# Mutating a minibinder against a thaumatin-like protein

Target, a thaumatin-like protein from Pentapetalae: MDGGLELRTGQSVDINATQGWSGRFWGRRSCSFDNSGKGSCVTGDCGGVLKCAGAGAAPPATLAEFTLDSPVDFYDVSLVDGYNMPVSIFPSGGSGECKAVTRVSDLNHRCPKDLQVLRNGTVVACNSACMAFNKLEYCCSGAYSTLETCEPTEYSNMFKASCPTSYSYAYDDPTSTFTCKGANYLIRFC

Starting minibinder: MEPVRFKKNRKLRLYFSDDDRVVFGFDPLFTFAMELFRDLVKENPGLTDEEILELYRLFWRFFRRR

All structures and outcomes here came from computational prediction, not from measurement.

1. Variant R10Q+F16L had higher predicted affinity than the starting design. In the binder's first strand, Gln10 replaced arginine's salt bridges to target Asp69 and Asp73 with a hydrogen bond to Asp73, while binder Lys7 picked up Asp69. Leu16 kept phenylalanine's contacts, including target Leu7 and Phe189. Neither mutation could be credited alone, and both entered the template, the best design so far.

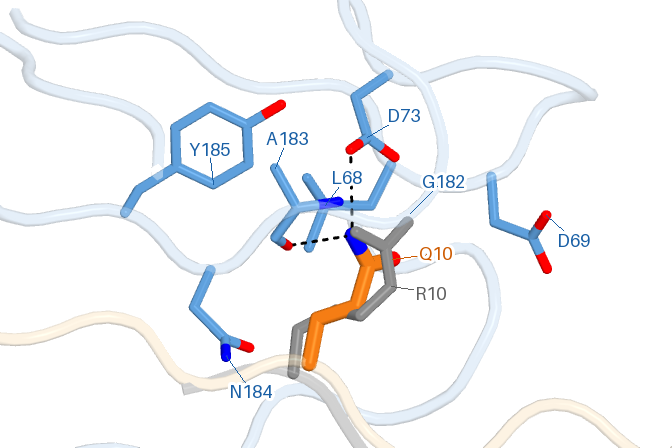
R10Q near target Asp69 and Asp73, with the old side chain gray, the new one orange and target residues blue. In every panel, a dashed line is a polar contact in that particular model; some don't hold up in repeat predictions, and the text doesn't count them.

2. The modelled interaction of D27Q+Y56H+R61H gained strength over the template. In the binder's second strand, Gln27 traded a salt bridge with target Arg24 for a hydrogen bond to the target's Gly54 backbone. In its second helix, His56 kept tyrosine's hydrogen bond to target Thr67, and His61 hydrogen-bonded to target Asp173 where arginine had made a salt bridge. Hydrogen bonds apparently sufficed here. All three mutations were carried forward.

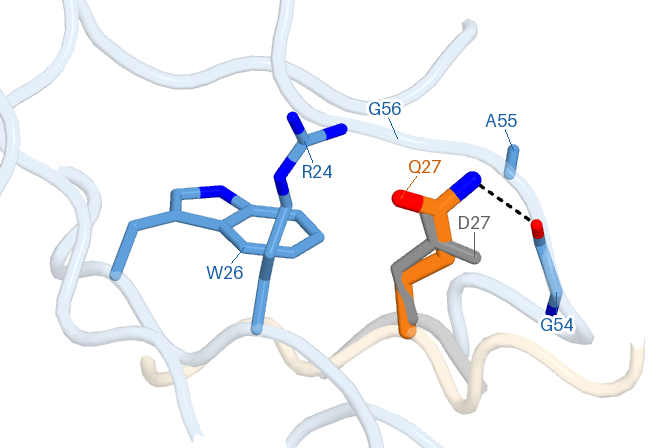
D27Q beside target Arg24, Trp26 and Gly54.

3. Predicted binding worsened with K7T+V22A+W60K. The binder's loop lost its Lys7 salt bridge to target Asp69. Second-strand Ala22 kept its backbone pairing but, unlike valine, did not reach target Gly27 and Met85. Helical Lys60 exchanged tryptophan's hydrogen bond to target Thr67 for a salt bridge to Asp76, which may not have offset those losses.

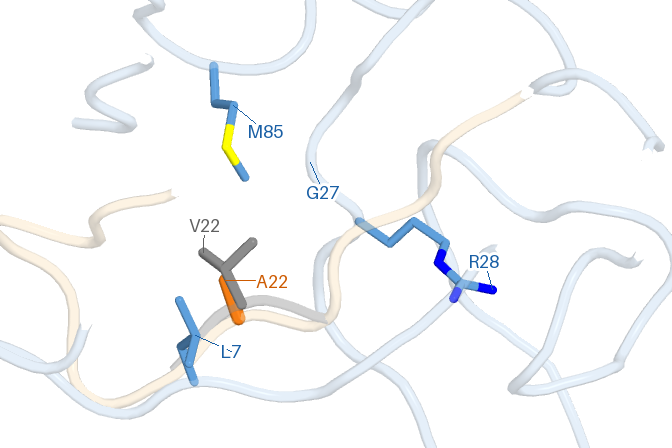
V22A near target Leu7, Gly27 and Met85.

4. Variant L16F+Q27M+L29I had lower computed affinity than the template. Binder Phe16 lost contact with target Leu7, and Met27, lacking glutamine's amide, lost the hydrogen bond to target Gly54. Either could have mattered, whereas Ile29 in the binder's loop reproduced leucine's contacts.

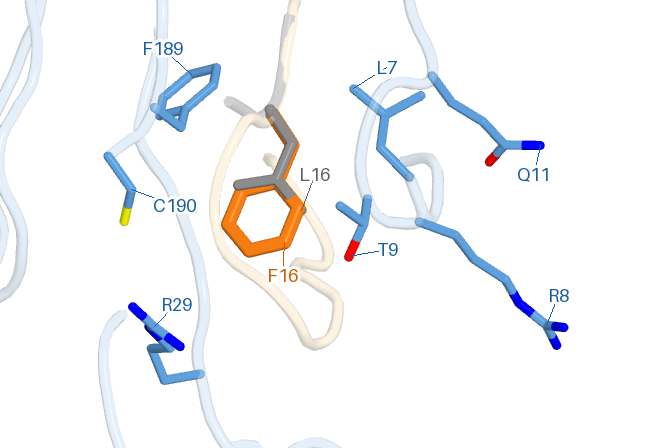
L16F among target Leu7, Thr9 and Phe189.

5. The predicted interaction of L29K+F37M lost much of the template's strength. Leucine had rested against target Gly23 and Arg24, but binder Lys29 put a positive charge beside that arginine, suggesting repulsion. Met37, in the binder's first helix, still touched target Phe74 as phenylalanine had.

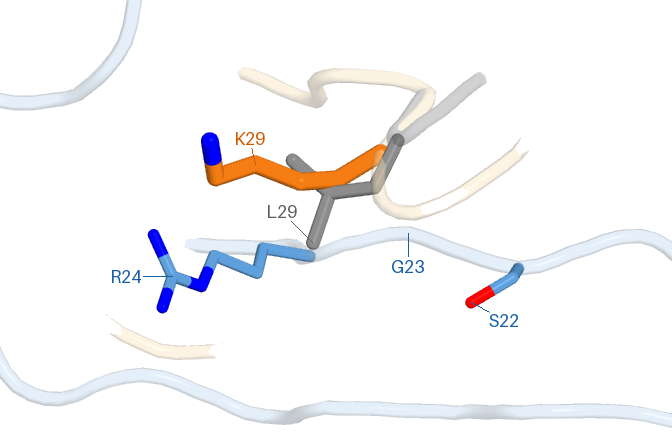
L29K beside target Ser22, Gly23 and Arg24.

6. Modelled binding worsened with Q10N+Q27E+H56F. The shorter binder Asn10 kept its hydrogen bonds but no longer reached target Gly182. Glu27 restored the salt bridge to target Arg24 and gave up the Gly54 hydrogen bond. Phe56 added contact with target Thr177 but could not hydrogen-bond to Thr67. The lost hydrogen bonds plausibly outweighed the gains.

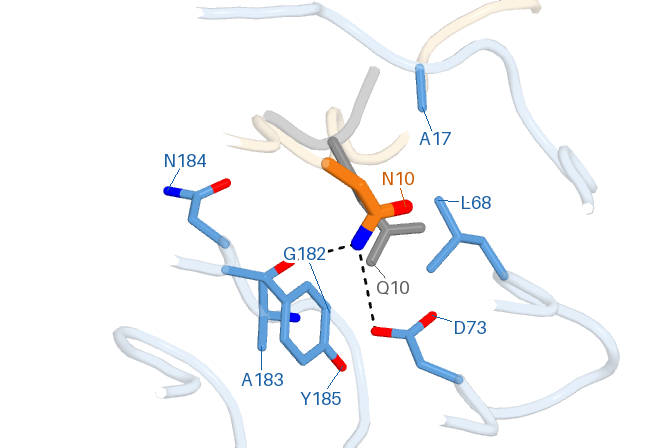
Q10N near target Leu68, Asp73 and Gly182.

7. Variant V22E+L53R had far lower predicted affinity than the template. Binder Glu22 formed a salt bridge with target Arg29 but lost valine's contact with Gly27. In the binder's second helix, Arg53 left target Phe74 and Thr177 to hydrogen-bond with Thr179. Charged groups seemed poor substitutes for nonpolar packing, even when they found partners.

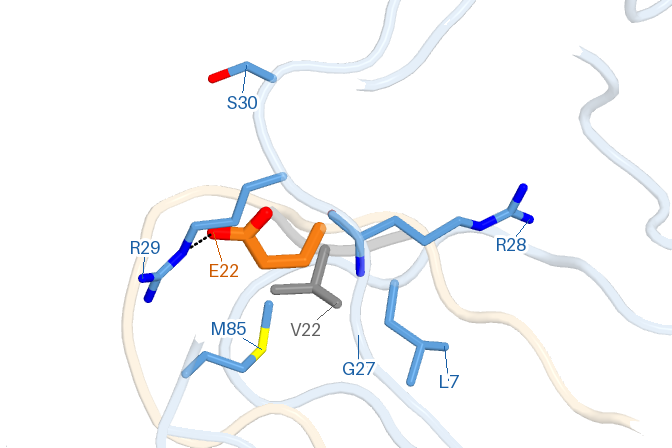
V22E near target Gly27, Arg29 and Met85.

8. The computed interaction of R13D+P28Q+F37Y lost strength against the template. First-strand Arg13 had formed a salt bridge with target Asp14, so aspartate there probably turned attraction into repulsion. Binder Lys11 lost its bridge to the same residue. Gln28 kept proline's contact with target Trp21, while Tyr37 shifted from target Phe74 to Ser70.

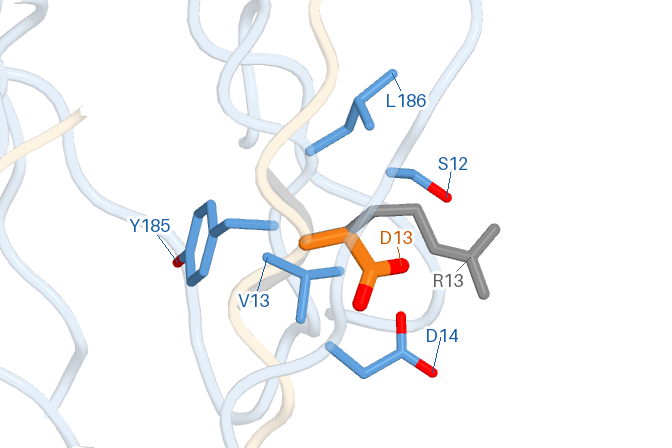
R13D beside target Ser12, Asp14 and Leu186.

9. Predicted binding worsened sharply with V23I+R57K+R65N. The bulkier Ile23, in the binder's second strand, gained contact with target Gly4 and Leu50. Helical Lys57 lost arginine's hydrogen bond to the target's Asp173 backbone, and Asn65 in the binder's tail let go of target Ser145 and Tyr171. How much each mutation contributed was unclear.

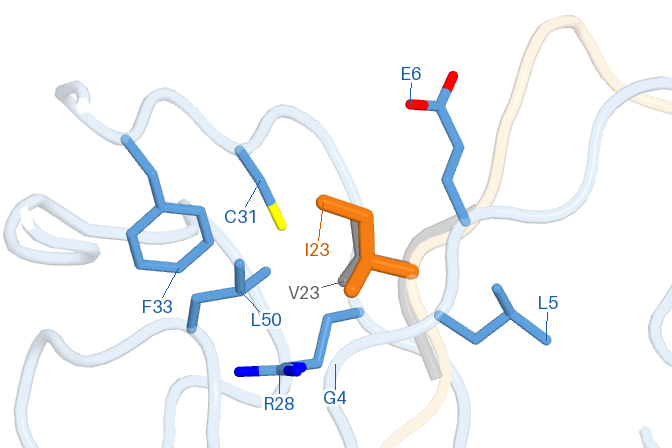
V23I among target Cys31, Phe33 and Leu50.

10. Variant D18T+F26H+F37A had much lower modelled affinity than the template. In the binder's second strand, the more polar His26 lost phenylalanine's contact with target Ile15. Ala37 no longer reached target Phe74, and loop residue Thr18 only grazed target Cys190, where aspartate had rested. Removing two hydrophobic rings was a likely cause.

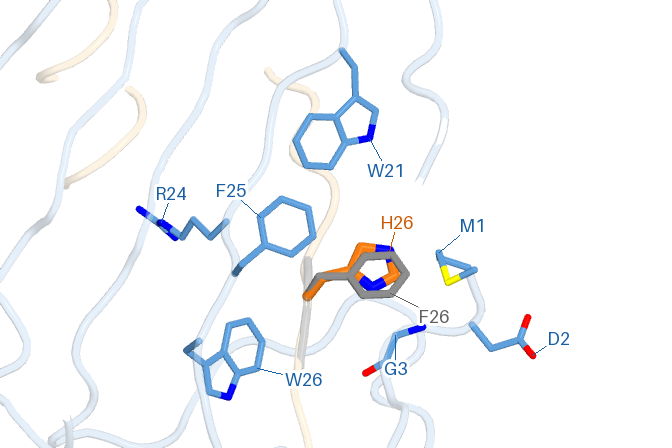
F26H near target Met1, Gly3 and Phe25.

11. The predicted interaction of L14V+R38Y+R57L gained strength over the template. In the binder's first helix, Tyr38 kept arginine's hydrogen bond to the target's Gly20 backbone, added others to the Trp21 and Leu68 backbones, and lay against Thr67 and Ser70. First-strand Val14 gave up target Ile15 and Ile187 but reached Phe189. Leu57 replaced a hydrogen bond to target Asp173 with packing against Asp173 and Thr177. Tyrosine's ring and hydroxyl may have suited this stretch of backbone, although it was never tested alone. All three mutations joined the template.

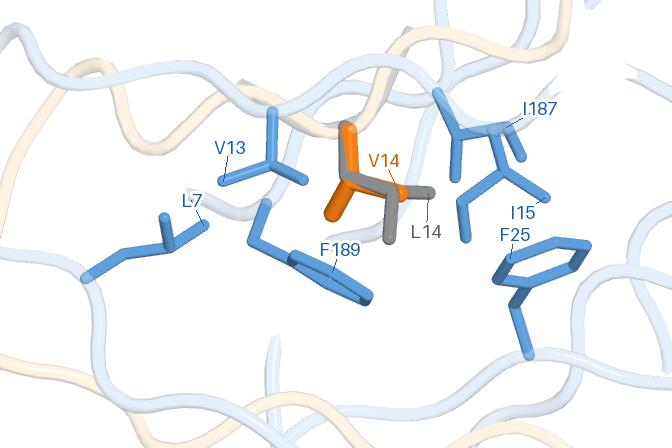
L14V among target Ile15, Phe25, Ile187 and Phe189.

12. Computed binding held about steady with D19E+F24I+R65Q. In the binder's loop, Glu19 preserved aspartate's salt bridge to target Arg29. Second-strand Ile24 lost target Met1 and Ile15 but retained Leu5, Leu7 and Phe189. Gln65 made only glancing contact, suggesting that the tail's lost grip did not by itself explain round 9. The template stayed unchanged.

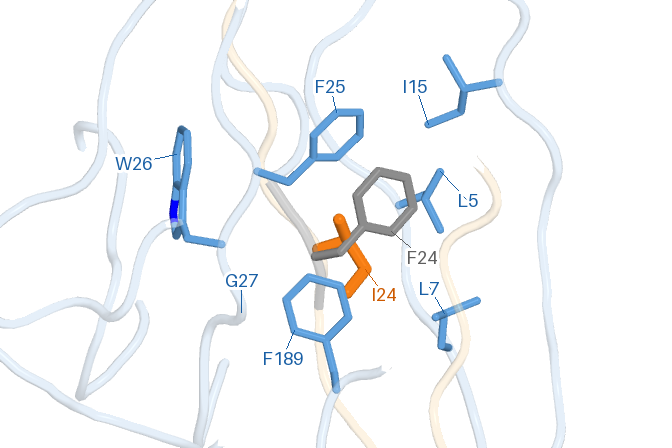
F24I among target Leu5, Leu7 and Phe189.

13. Variant L12A+Q27L+D49E had far lower predicted affinity than the template. First-strand Leu12 had filled a hydrophobic pocket of target Trp21, Phe25, Phe66, Leu68, Tyr185 and Ile187. Alanine reached only Phe25, probably leaving a cavity. Binder Leu27 also lost the hydrogen bond to target Gly54, while helical Glu49 kept aspartate's salt bridge to target Lys181.

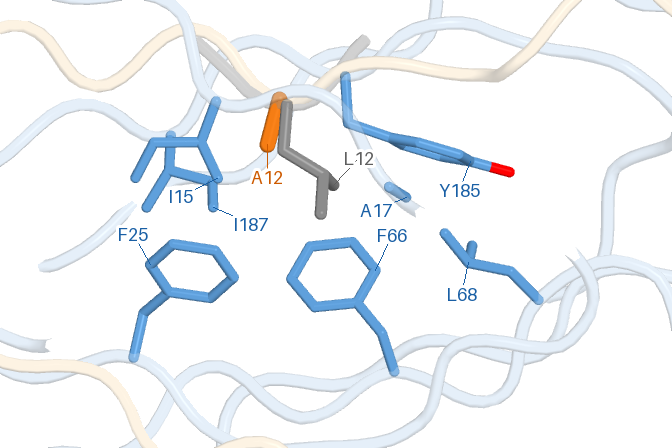
L12A among target Phe25, Phe66, Leu68 and Tyr185.

14. The modelled interaction of Q10N+S17E+P28D roughly kept the template's strength. Binder Asn10 again retained its hydrogen bonds. Loop residue Glu17 gained a salt bridge to target Arg188 but lost serine's hydrogen bond to Cys190, and Asp28 added a hydrogen bond to target Trp21. These polar exchanges seemed to balance, and none was kept.

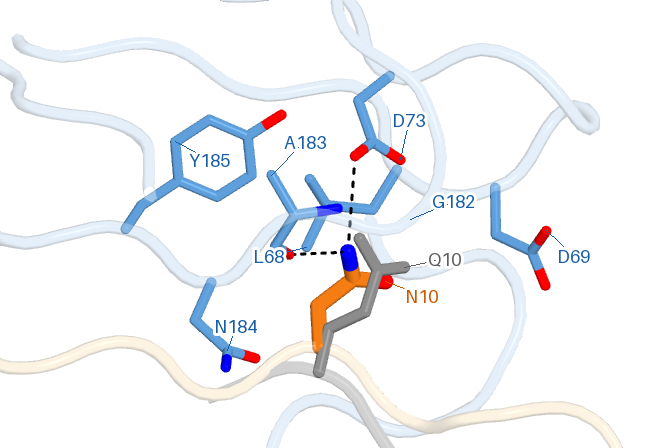
Q10N near target Leu68, Asp73 and Ala183.

15. Predicted binding was about steady with Q10R+F24I+F26I. Binder Arg10 recovered its salt bridges to target Asp69 and Asp73. Ile24 still lay against target Leu5 and Leu7, and Ile26 kept target Phe25 while trading Ile15 for Trp21. Aliphatic side chains apparently could stand in for both rings, unless the arginine masked a cost. The template was retained.

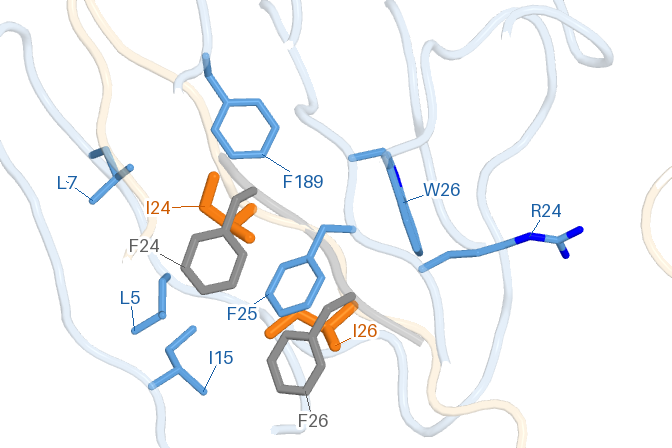
F24I+F26I near target Leu5, Leu7, Ile15 and Phe25.

16. Variant D20E+L53N+F63G had much lower computed affinity than the template. In the binder's loop, Glu20 merely took over Asp19's contacts with target Thr9, Arg29 and Cys190. Asn53 set a polar amide against target Phe74 in place of leucine. Gly63 removed only a faint contact with target Arg24, but glycine can loosen a helix. Poorer packing and a less stable helix were both possible causes.

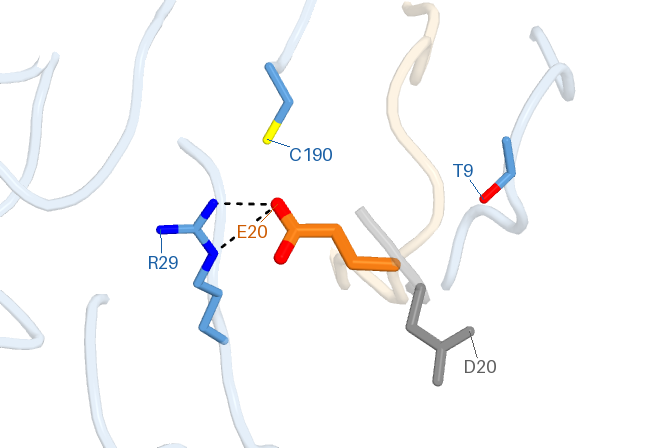
D20E near target Thr9, Arg29 and Cys190.

17. The predicted interaction of F26L+W60K stayed close to the template's strength. Binder Leu26 kept target Phe25 and exchanged Ile15 for Trp21. Lys60 replaced tryptophan's hydrogen bond to target Thr67 with salt bridges to Glu65 and Asp76. Its tolerance here hinted that K7T or V22A lay behind the loss in round 3, although the template had since changed. Neither F26L nor W60K was carried forward.

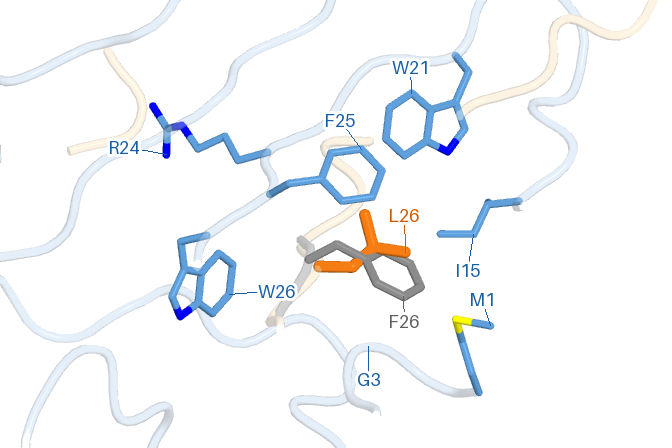
F26L among target Ile15, Trp21 and Phe25.

The best design was the template from round 11, carrying R10Q+L14V+F16L+D27Q+R38Y+Y56H+R57L+R61H. It was predicted to bind far better than the start, with a confidently modelled interface.

Final sequence: MEPVRFKKNQKLRVYLSDDDRVVFGFQPLFTFAMELFYDLVKENPGLTDEEILELHLLFWHFFRRR

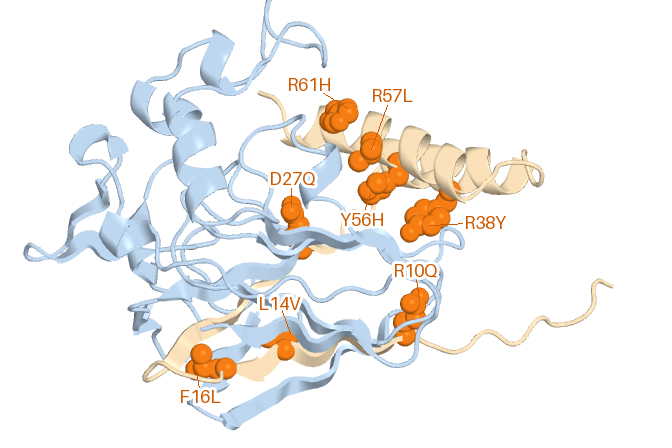
The final complex, with the target pale blue, the binder pale orange and side chains that differ from the start as orange spheres.

The predictions favored a binder whose two strands paired with the target's backbone and presented nonpolar side chains at positions 12, 14, 16, 22, 24 and 26. Aliphatic replacements were tolerated at 24 and 26, whereas variants with alanine at 12 or 22, glutamate at 22 or histidine at 26 fell behind. Along the binder's helices, they favored hydrophobic Phe37 and Leu53, the latter against target Phe74.

Around this core, the predictions favored hydrogen-bonding side chains: binder Gln27 and Tyr38 toward the target's backbone, His56 toward target Thr67, and His61 toward target Asp173. Extra salt bridges brought no reliable gain. Because mutations always came in groups, these preferences remained inferences. On that basis, the changes to avoid were shrinking hydrophobic anchors to alanine, making them polar, and placing like charges together, as with aspartate at binder position 13 beside target Asp14 or lysine at 29 beside target Arg24.